The surface this binder covers has two adjoining parts: an exposed β-strand and a helical face that mixes hydrophobic and charged side chains. It belongs to coenzyme PQQ synthesis protein D, and the binder is a nanobody of 120 residues.

Target sequence: MEQKINIKNTYCQSEDVVAREIHGEFIIIPITSGIGDLEDELYTLNETGKNIWDRLDGKKSLKEIAMELSKEFDAPLEEIEKDVAGLTEELLVRRIVLEV

Starting nanobody: QVQLVESGGGLVQAGGSLRLSCAASGFTLPISSMNWFRRAPGKEREFVAAIDLSDGRTFYTDSVQGRFTISRDHAKNTVSLQMNSLRPEDTAVYYCAAIVSGKHISVTYWGQGTRVTVSA

The predicted pose of the binder on its target:
């Protein structure tokens, strides 16, 4: 499976992570890292990142996600598509999301 | 392979000094900040100091303000923590952490830690 983003494709959150809000920060924790491995990566999402993450459900395409977010945010659709694609690519490379 | 390697820990008498170092390697993206955390026996890991690598600003927890100094070596991906006027309550394992910030996601990488023991 190639790790390139296609805005028309569908992606889902990996089952190998846990997502939590701690002290107002949204944190994604790989499950194996949660057993005390201090070399593990820890991921923090800002508000926009969390909104994208919450919609990566394996059912909506990235284009559909961008359209939903465009309605919620007063921002051009083209800018939202860039944010959605960019974040999803970072998550895909790290295997935090998967292409469905 | 991303790595953070701490060094400089040890045993020191109260009132003494230690200098910790953290060497970062294998990063393909610019590190946004370098941080020191510590975990004392029986306690949760707590923030100690940070340096923003974009502008050099430094931040310290209140209990170390004026005693600890975080600095960086631009020629190496190395950050140091100069710890002066050490107290027994500074006894902890000290962890280096590197934060790589993206537009919507930040990644924190942790070192293995270096032990500091301050005897009365």
């Amino acid at each position: 499976m190639e790790q390139k983003i296609n805005i028309k494709n569908t992606y889902c959150q990996s089952e190998d992570v846990v997502a939590r809000e701690i002290h107002g920060e949204f944190i994604i924790i790989p499950i194996t890292s949660g057993i005390g491995d201090l070399e593990d990566e820890l991921y923090t999402l800002n508000e926009t990142g969390k909104n994208i993450w919450d919609r990566l459900d394996g059912k909506k395409s990235l284009k559909e996600i961008a359209m939903e977010l465009s309605k919620e945010f007063d921002a051009p659709l083209e800018e939202i598509e860039k944010d959605v694609a960019g974040l999803t690519e970072e998550l895909l490379v790290r295997r935090i999301v998967l292409e469905v | 392979q991303v790595q953070l390697v701490e060094s400089g820990g040890g045993l020191v008498q109260a009132g003494g000094s230690l200098r910790l170092s953290c060497a970062a390697s294998g990063f393909t993206l610019p590190i946004s900040s370098m941080n020191w955390f510590r975990r004392a026996p029986g306690k949760e890991r707590e923030f100690v100091a940070a340096i923003d690598l974009s502008d050099g600003r430094t931040f310290y927890t209140d209990s170390v303000q004026g005693r600890f100094t975080i600095s960086r070596d631009h020629a190496k991906n190395t950050v140091s923590l100069q710890m002066n006027s050490l107290r027994p309550e500074d006894t902890a394992v000290y962890y280096c952490a590197a934060i790589v910030s993206g537009k919507h996601i930040s990644v924190t990488y942790w070192g293995q830690g270096t032990r500091v023991t301050v005897s009365a």

Numbering runs sequentially along each chain, with no antibody scheme. At the start, the binder's CDR3 lies along the strand, its His104, Ser106 and Thr108 pairing backbone to backbone with target Asn46, Thr44 and Leu42. Between them, Ile105 and Val107 rest against target Tyr43.

Each mutant is built from and compared with the parent, the best design so far, and every substitution is in the binder. All structures, and all gains, losses and ties, are computed estimates rather than measurements.

We begin with His104→Asn and Ile105→Val. His104 hydrogen-bonds to target Asn46 and Asp83 and touches Thr48, while Ile105 sits against target Tyr43, Leu45 and Leu87. Think of this pair as neutral for predicted binding, so the parent stays. Asn104 gives up Asp83, Val105 keeps the hydrophobic contacts and adds target Glu90, and binder Tyr109 gains a hydrogen bond to target Arg94. The changes may simply cancel.

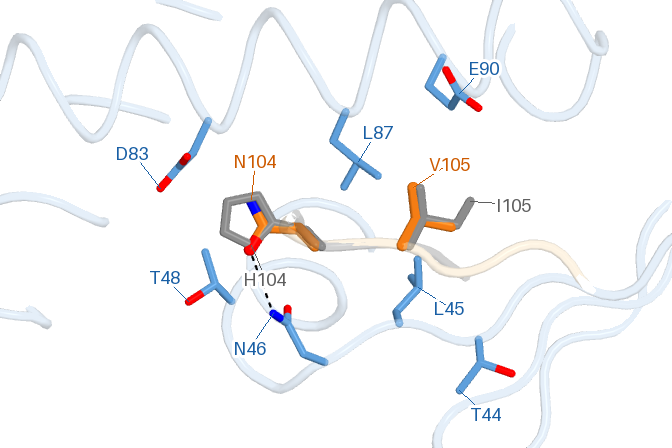
His104→Asn and Ile105→Val, with old side chains gray, new ones orange, and target residues, including Asn46, Asp83 and Leu87, blue. Here and below, any dashes link polar atoms that lie close in one sampled model; the text counts only contacts that most of the models share.

His104→Tyr comes with Val107→Tyr. The histidine contacts target Asn46, Thr48 and Asp83, and the valine touches Glu41 and Tyr43. Predicted binding with these tyrosines worsens sharply. No reliable bound arrangement emerges, perhaps because one or both rings are too bulky.

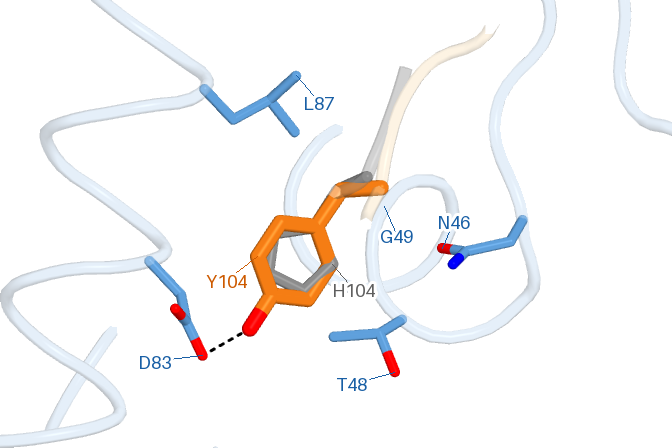
His104→Tyr beside target Asn46, Thr48 and Asp83.

His104→Asn and Val107→Ile replace the same residues, one bonded to target Asn46 and Asp83, the other touching Glu41 and Tyr43. Modelled binding to the target is improved, and this mutant becomes the parent. Asn104 keeps target Asn46 and Thr48, binder Lys103 now lies against target Asp83, and Ile107 spans target Tyr43 and Arg94. Isoleucine's extra carbon plausibly extends the packing, although neither substitution is tested alone.

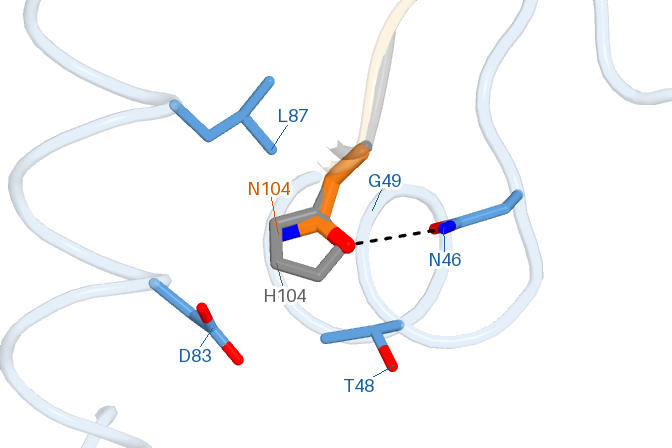
His104→Asn with target Asn46, Thr48 and Asp83.

Now take Ile105→Val with Ser106→Gly. Ile105 occupies the target's Tyr43, Leu45 and Leu87 patch, and Ser106 pairs through its backbone with target Thr44. This variant is predicted to bind far worse. Its position on the target is uncertain. Glycine can form the same backbone bond, but its flexibility may make an ordered strand more costly.

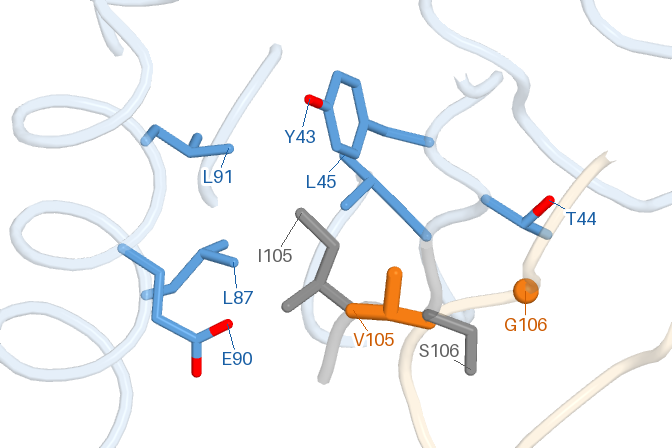
Ile105→Val and Ser106→Gly near target Tyr43, Thr44 and Leu87.

Lys103→Asn replaces a salt-bridge partner of target Asp83, and Ile107→Asp replaces the side chain lying on target Tyr43 and Arg94. The computed expectation is that they greatly weaken binding. There is no trustworthy complex to inspect, but losing a charge pair and putting a carboxylate against an aromatic ring could both hurt.

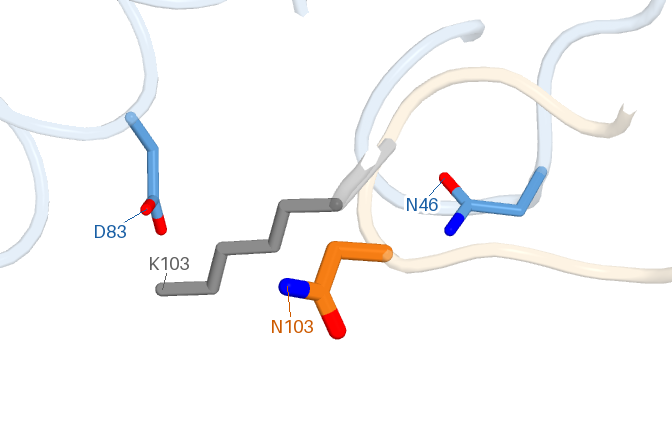
Lys103→Asn beside target Asn46 and Asp83.

Consider Ser106→Val and Ile107→Trp, where the parent pairs with target Thr44 and touches Tyr43 and Arg94. By prediction, they leave the binder holding the target much less tightly. The mutant finds no clear placement. Valine generally suits strands, so the large indole is a reasonable suspect, but the effects cannot be separated.

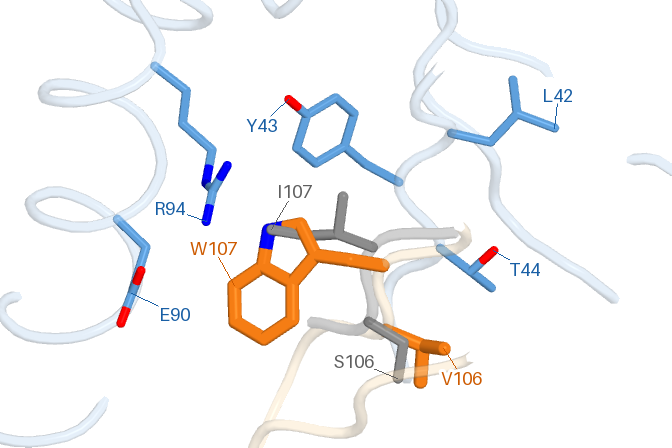
Ser106→Val and Ile107→Trp with target Tyr43, Thr44 and Arg94.

Asn104→Thr and Ser106→Ile alter residues paired with target Asn46 and Thr44, and Asn104 also has a side-chain hydrogen bond with Asn46. Think of these as a large downgrade to predicted binding. The backbone pairing survives and Thr104 touches target Thr48, Gly49 and Asp83, but the side-chain bond is gone and Ile106 adds nothing. That lost bond may matter, though the contacts hardly explain so large a drop.

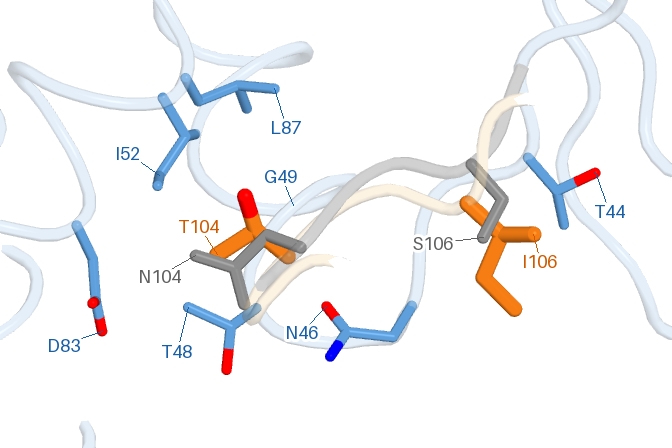
Asn104→Thr and Ser106→Ile near target Thr44, Asn46 and Asp83.

Ile107→Glu is paired with Thr108→Gln. The isoleucine leans on target Tyr43 and Arg94, and the threonine bonds to the backbone of target Leu42. Computed binding with this pair falls steeply, and the complex is poorly defined. Glutamate might in principle pair with Arg94, but hydrophobic packing may be worth more here.

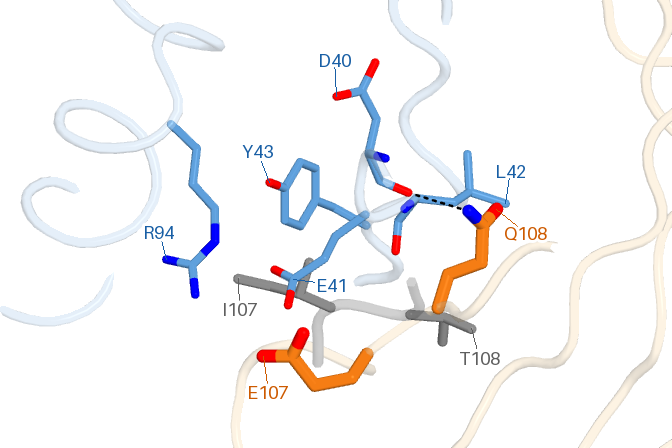
Ile107→Glu and Thr108→Gln beside target Leu42, Tyr43 and Arg94.

Leu29→Gln, in CDR1, comes with Ile105→Val. Leu29 only grazes target Arg94, while Ile105 meets target Tyr43, Leu45 and Leu87. Predicted binding under these substitutions is improved, and both pass into the new parent. Gln29 hydrogen-bonds to Arg94, and Val105 retains the hydrophobic patch. An amide suits a charged neighbor better than leucine does, so the new bond is a likely contributor, though the valine may share the credit.

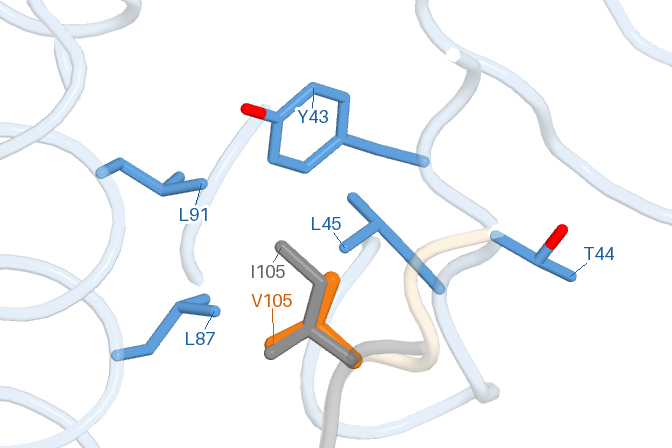
Ile105→Val against target Tyr43, Leu45 and Leu87.

Next come Ile107→Ser and Tyr109→Asp. Ile107 covers target Tyr43 and Arg94, while Tyr109 hydrogen-bonds to target Asp37 and touches Leu38 and Glu41. The variant binds far worse in the prediction. Ser107 loses Arg94, and Asp109 sits close to Glu41, where like charges probably repel. The nanobody shifts, bringing its Phe37, Phe47 and Phe59 onto target Leu42, Ile22 and His23, while its Gln29 and Lys103 let go of target Arg94 and Asp83. Notice that new contacts need not mean a better interface.

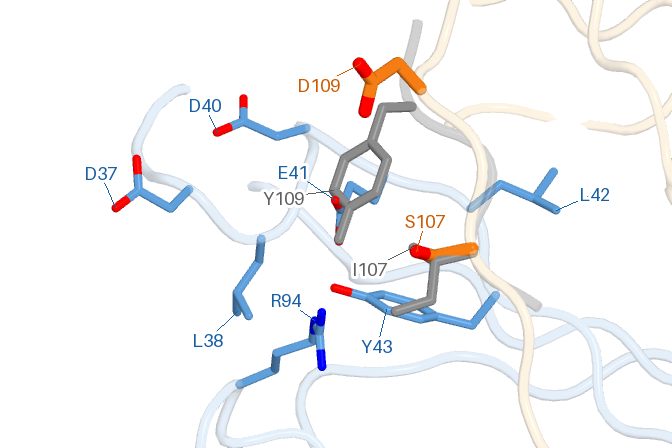
Ile107→Ser and Tyr109→Asp with target Glu41, Tyr43 and Arg94.

Lys103→Arg and Ile107→Glu change the residue bridging to target Asp83 and the one resting on Tyr43 and Arg94. The expectation is that they weaken binding severely. No dependable geometry results. Since arginine preserves the positive charge, suspicion falls more naturally on the glutamate, without clearing the arginine.

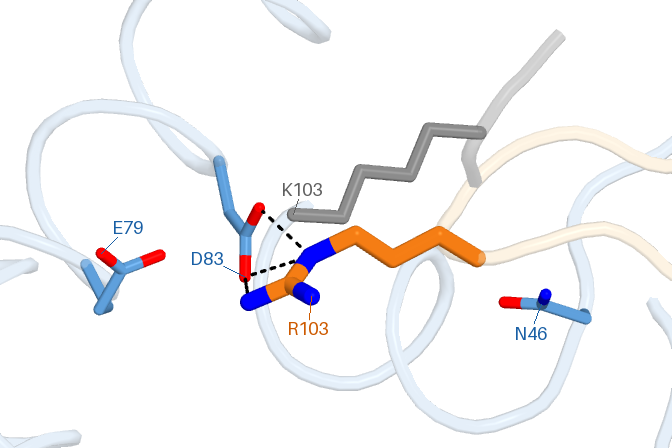
Lys103→Arg near target Asn46, Glu79 and Asp83.

Met34→Val in CDR1 and Gly102→Leu in CDR3 replace residues that have no consistent contact with the target. They are predicted to leave the binder gripping more tightly, and this mutant becomes the parent. Leu102 now lies against target Glu90, whereas Val34 still makes no lasting contact. The leucine may widen the interface by covering the glutamate's methylene groups, and may also stiffen the loop. An indirect effect of Val34 remains possible.

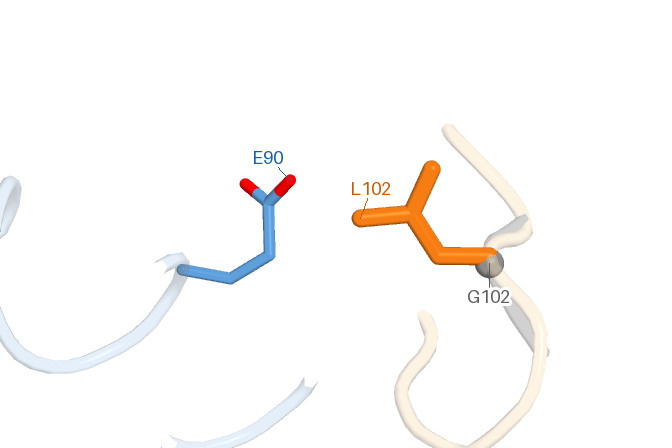
Gly102→Leu beside target Glu90.

Gln29→Ser is combined with Val105→Leu. In this parent, Gln29 hydrogen-bonds to target Glu90 and Arg94, and Val105 touches target Tyr43, Leu45 and Leu87. Think of the pair as a downgrade to modelled binding. Ser29 merely brushes Arg94, apparently too short for glutamine's bonds. Leu105 additionally reaches target Leu91, but binder Lys103 loses its backbone hydrogen bond to target Asn46, suggesting that the loop is nudged out of place.

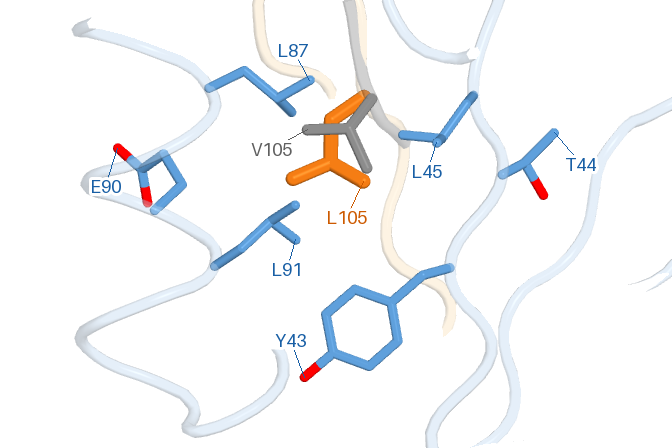
Val105→Leu among target Tyr43, Leu45, Leu87 and Leu91.

Val105→Thr and Tyr109→Glu act on residues touching the target's hydrophobic patch and its Glu41, respectively. Predicted binding with them drops heavily, and the binder's placement is unresolved. Threonine has valine's shape but would bring a hydroxyl into nonpolar surroundings, and the new glutamate could repel Glu41.

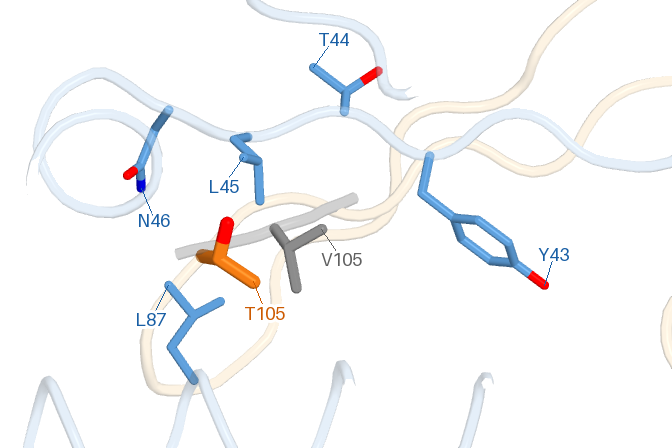
Val105→Thr with target Tyr43, Leu45 and Leu87.

Now consider Asn104→Pro and Tyr109→Pro. The asparagine engages target Asn46 and Thr48, and the tyrosine rests on target Glu41. Computed binding under these prolines is badly impaired. Pro104 keeps a backbone bond to Asn46 and touches target Asp83 but lacks the side-chain bond, and Pro109 only skims target Asp40 and Glu41. The binder moves onto target Ile22, His23 and Glu25, and its Gln29 and Leu102 lose their hold on the helix. Proline's constrained backbone may distort CDR3.

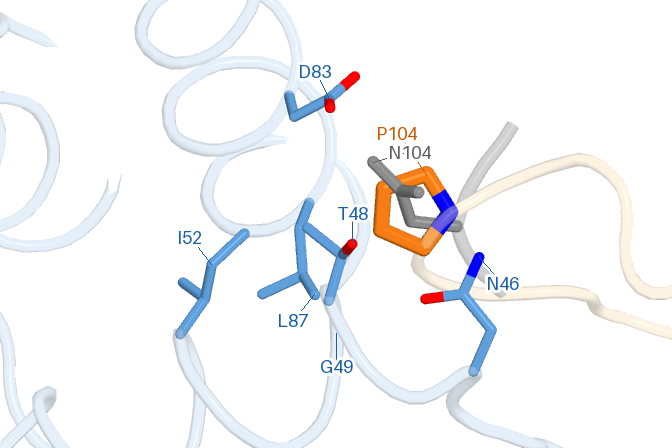
Asn104→Pro beside target Asn46, Thr48 and Asp83.

Asn104→Ile and Val105→His replace a hydrogen-bond partner of target Asn46 and the occupant of the hydrophobic patch. This variant is expected to bind much more weakly. No convincing complex forms in the prediction. The pair reverses the parent's order of polar and nonpolar side chains, which may mismatch both sites.

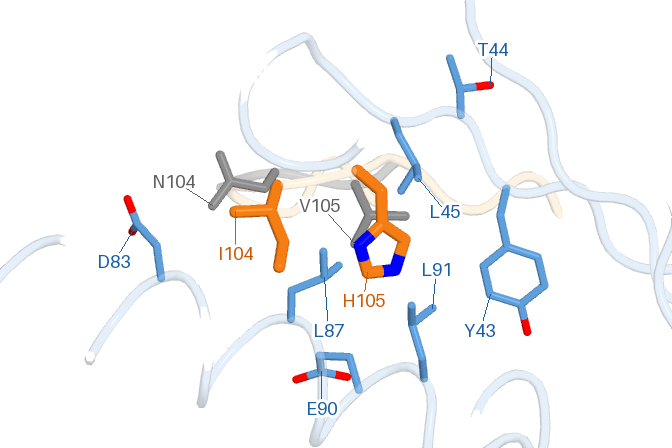
Asn104→Ile and Val105→His, laid onto the parent's pose, near target Tyr43, Leu45, Asp83 and Leu87.

Asn104→Thr comes with Thr108→Leu. Asn104 contacts target Asn46 and Thr48, while Thr108 both pairs with and leans against target Leu42. They leave the binder, as modelled, attached far less tightly. Its contacts cannot be read with confidence, but threonine at 104 lacked the side-chain bond to Asn46 earlier and may do so here.

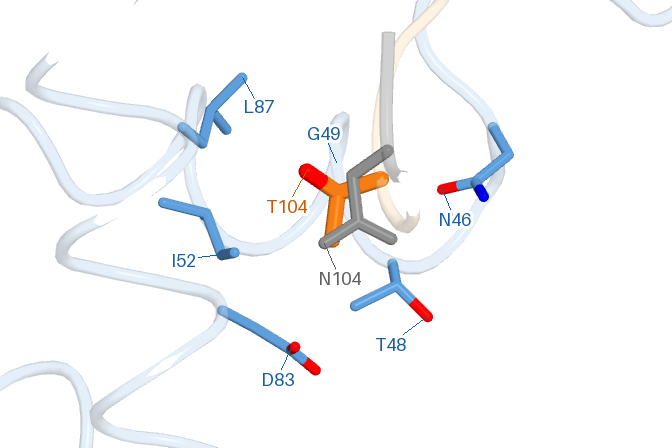
Asn104→Thr near target Asn46, Thr48 and Gly49.

Asn104→Glu and Thr108→Val change those same partners of target Asn46 and Leu42. Think of them as a major downgrade to predicted binding. The bound arrangement is again uncertain. A carboxylate at 104 would lie near target Asp83, so repulsion is plausible, although the valine could also contribute.

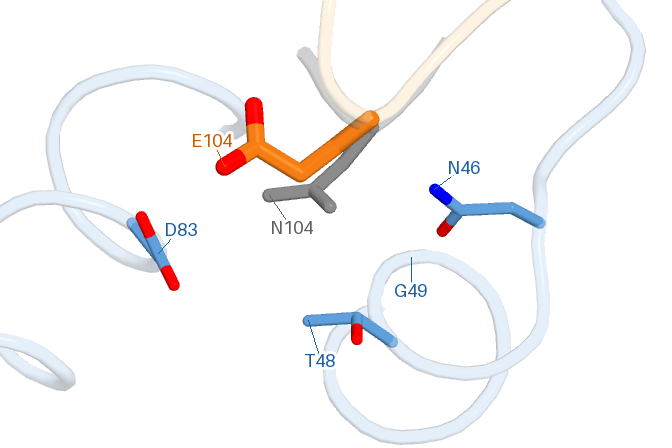
Asn104→Glu with target Asn46, Thr48 and Asp83.

Asn104→His and Val105→Leu replace the residue on target Asn46 and Thr48 and the one on Tyr43, Leu45 and Leu87. Modelled binding with this pair worsens, and the parent stays. His104 regains its hydrogen bond to target Asp83 and Leu105 adds target Leu91, so the contacts do not explain the loss. Both mutants carrying Leu105 fall behind, which hints that its shape fits less well than valine's.

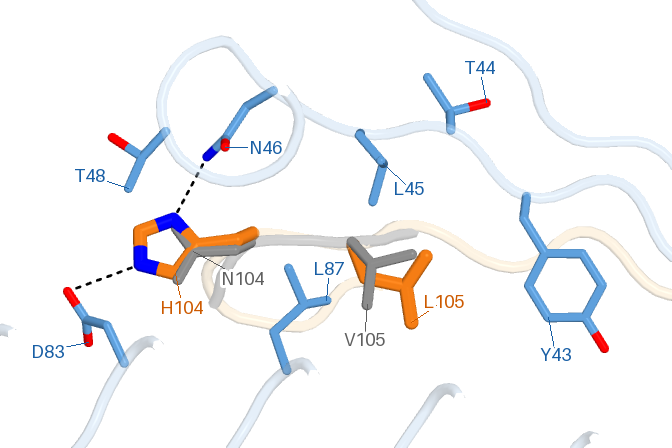
Asn104→His and Val105→Leu beside target Leu45, Asn46, Asp83 and Leu87.

The best design overall carries Leu29→Gln, Met34→Val, Gly102→Leu, His104→Asn, Ile105→Val and Val107→Ile. It is predicted to bind far better than the starting nanobody, with moderate confidence in the modelled interface.

Final nanobody: QVQLVESGGGLVQAGGSLRLSCAASGFTQPISSVNWFRRAPGKEREFVAAIDLSDGRTFYTDSVQGRFTISRDHAKNTVSLQMNSLRPEDTAVYYCAAIVSLKNVSITYWGQGTRVTVSA

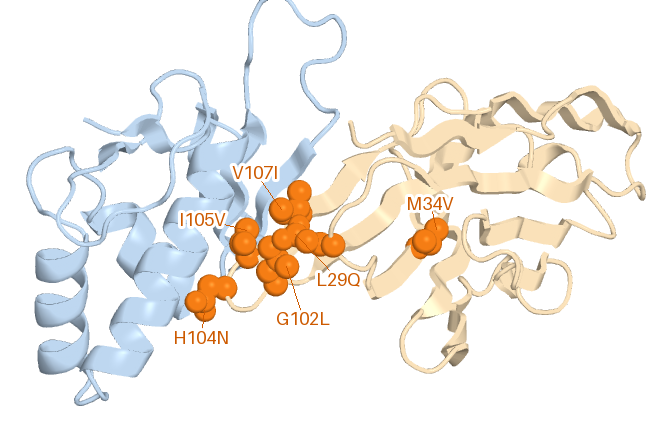
The whole final complex, with the target pale blue, the binder pale orange, and side chains that differ from the start as orange spheres.

What does this target want from a binder? The predictions favor an extended segment running along its exposed strand, with binder Asn104, Ser106, Thr108 and the framework residue Trp110 pairing backbone to backbone with target Asn46, Thr44, Leu42 and Asp40. Modest polar side chains are favored at 104, 106 and 108, with asparagine adding a further bond to Asn46. Between them, the preference is for β-branched hydrophobic residues: valine at 105 on target Tyr43, Leu45 and Leu87, and isoleucine at 107 on target Tyr43 and Arg94.

Around that core, the predictions favor a lysine at binder 103 bridging to target Asp83, a leucine at 102 against target Glu90, a glutamine at 29 long enough to reach target Glu90 and Arg94, and a tyrosine at 109 over target Glu41.

They disfavor mutants with acidic residues at binder 104, 107 or 109, large aromatic rings at 104 or 107, polar side chains at 105 or 107, leucine at 105, or glycine or proline within the paired segment. Every mutant that replaces Ser106 or Thr108 also fares much worse. Because the substitutions all come in pairs, these preferences for single positions remain inferences.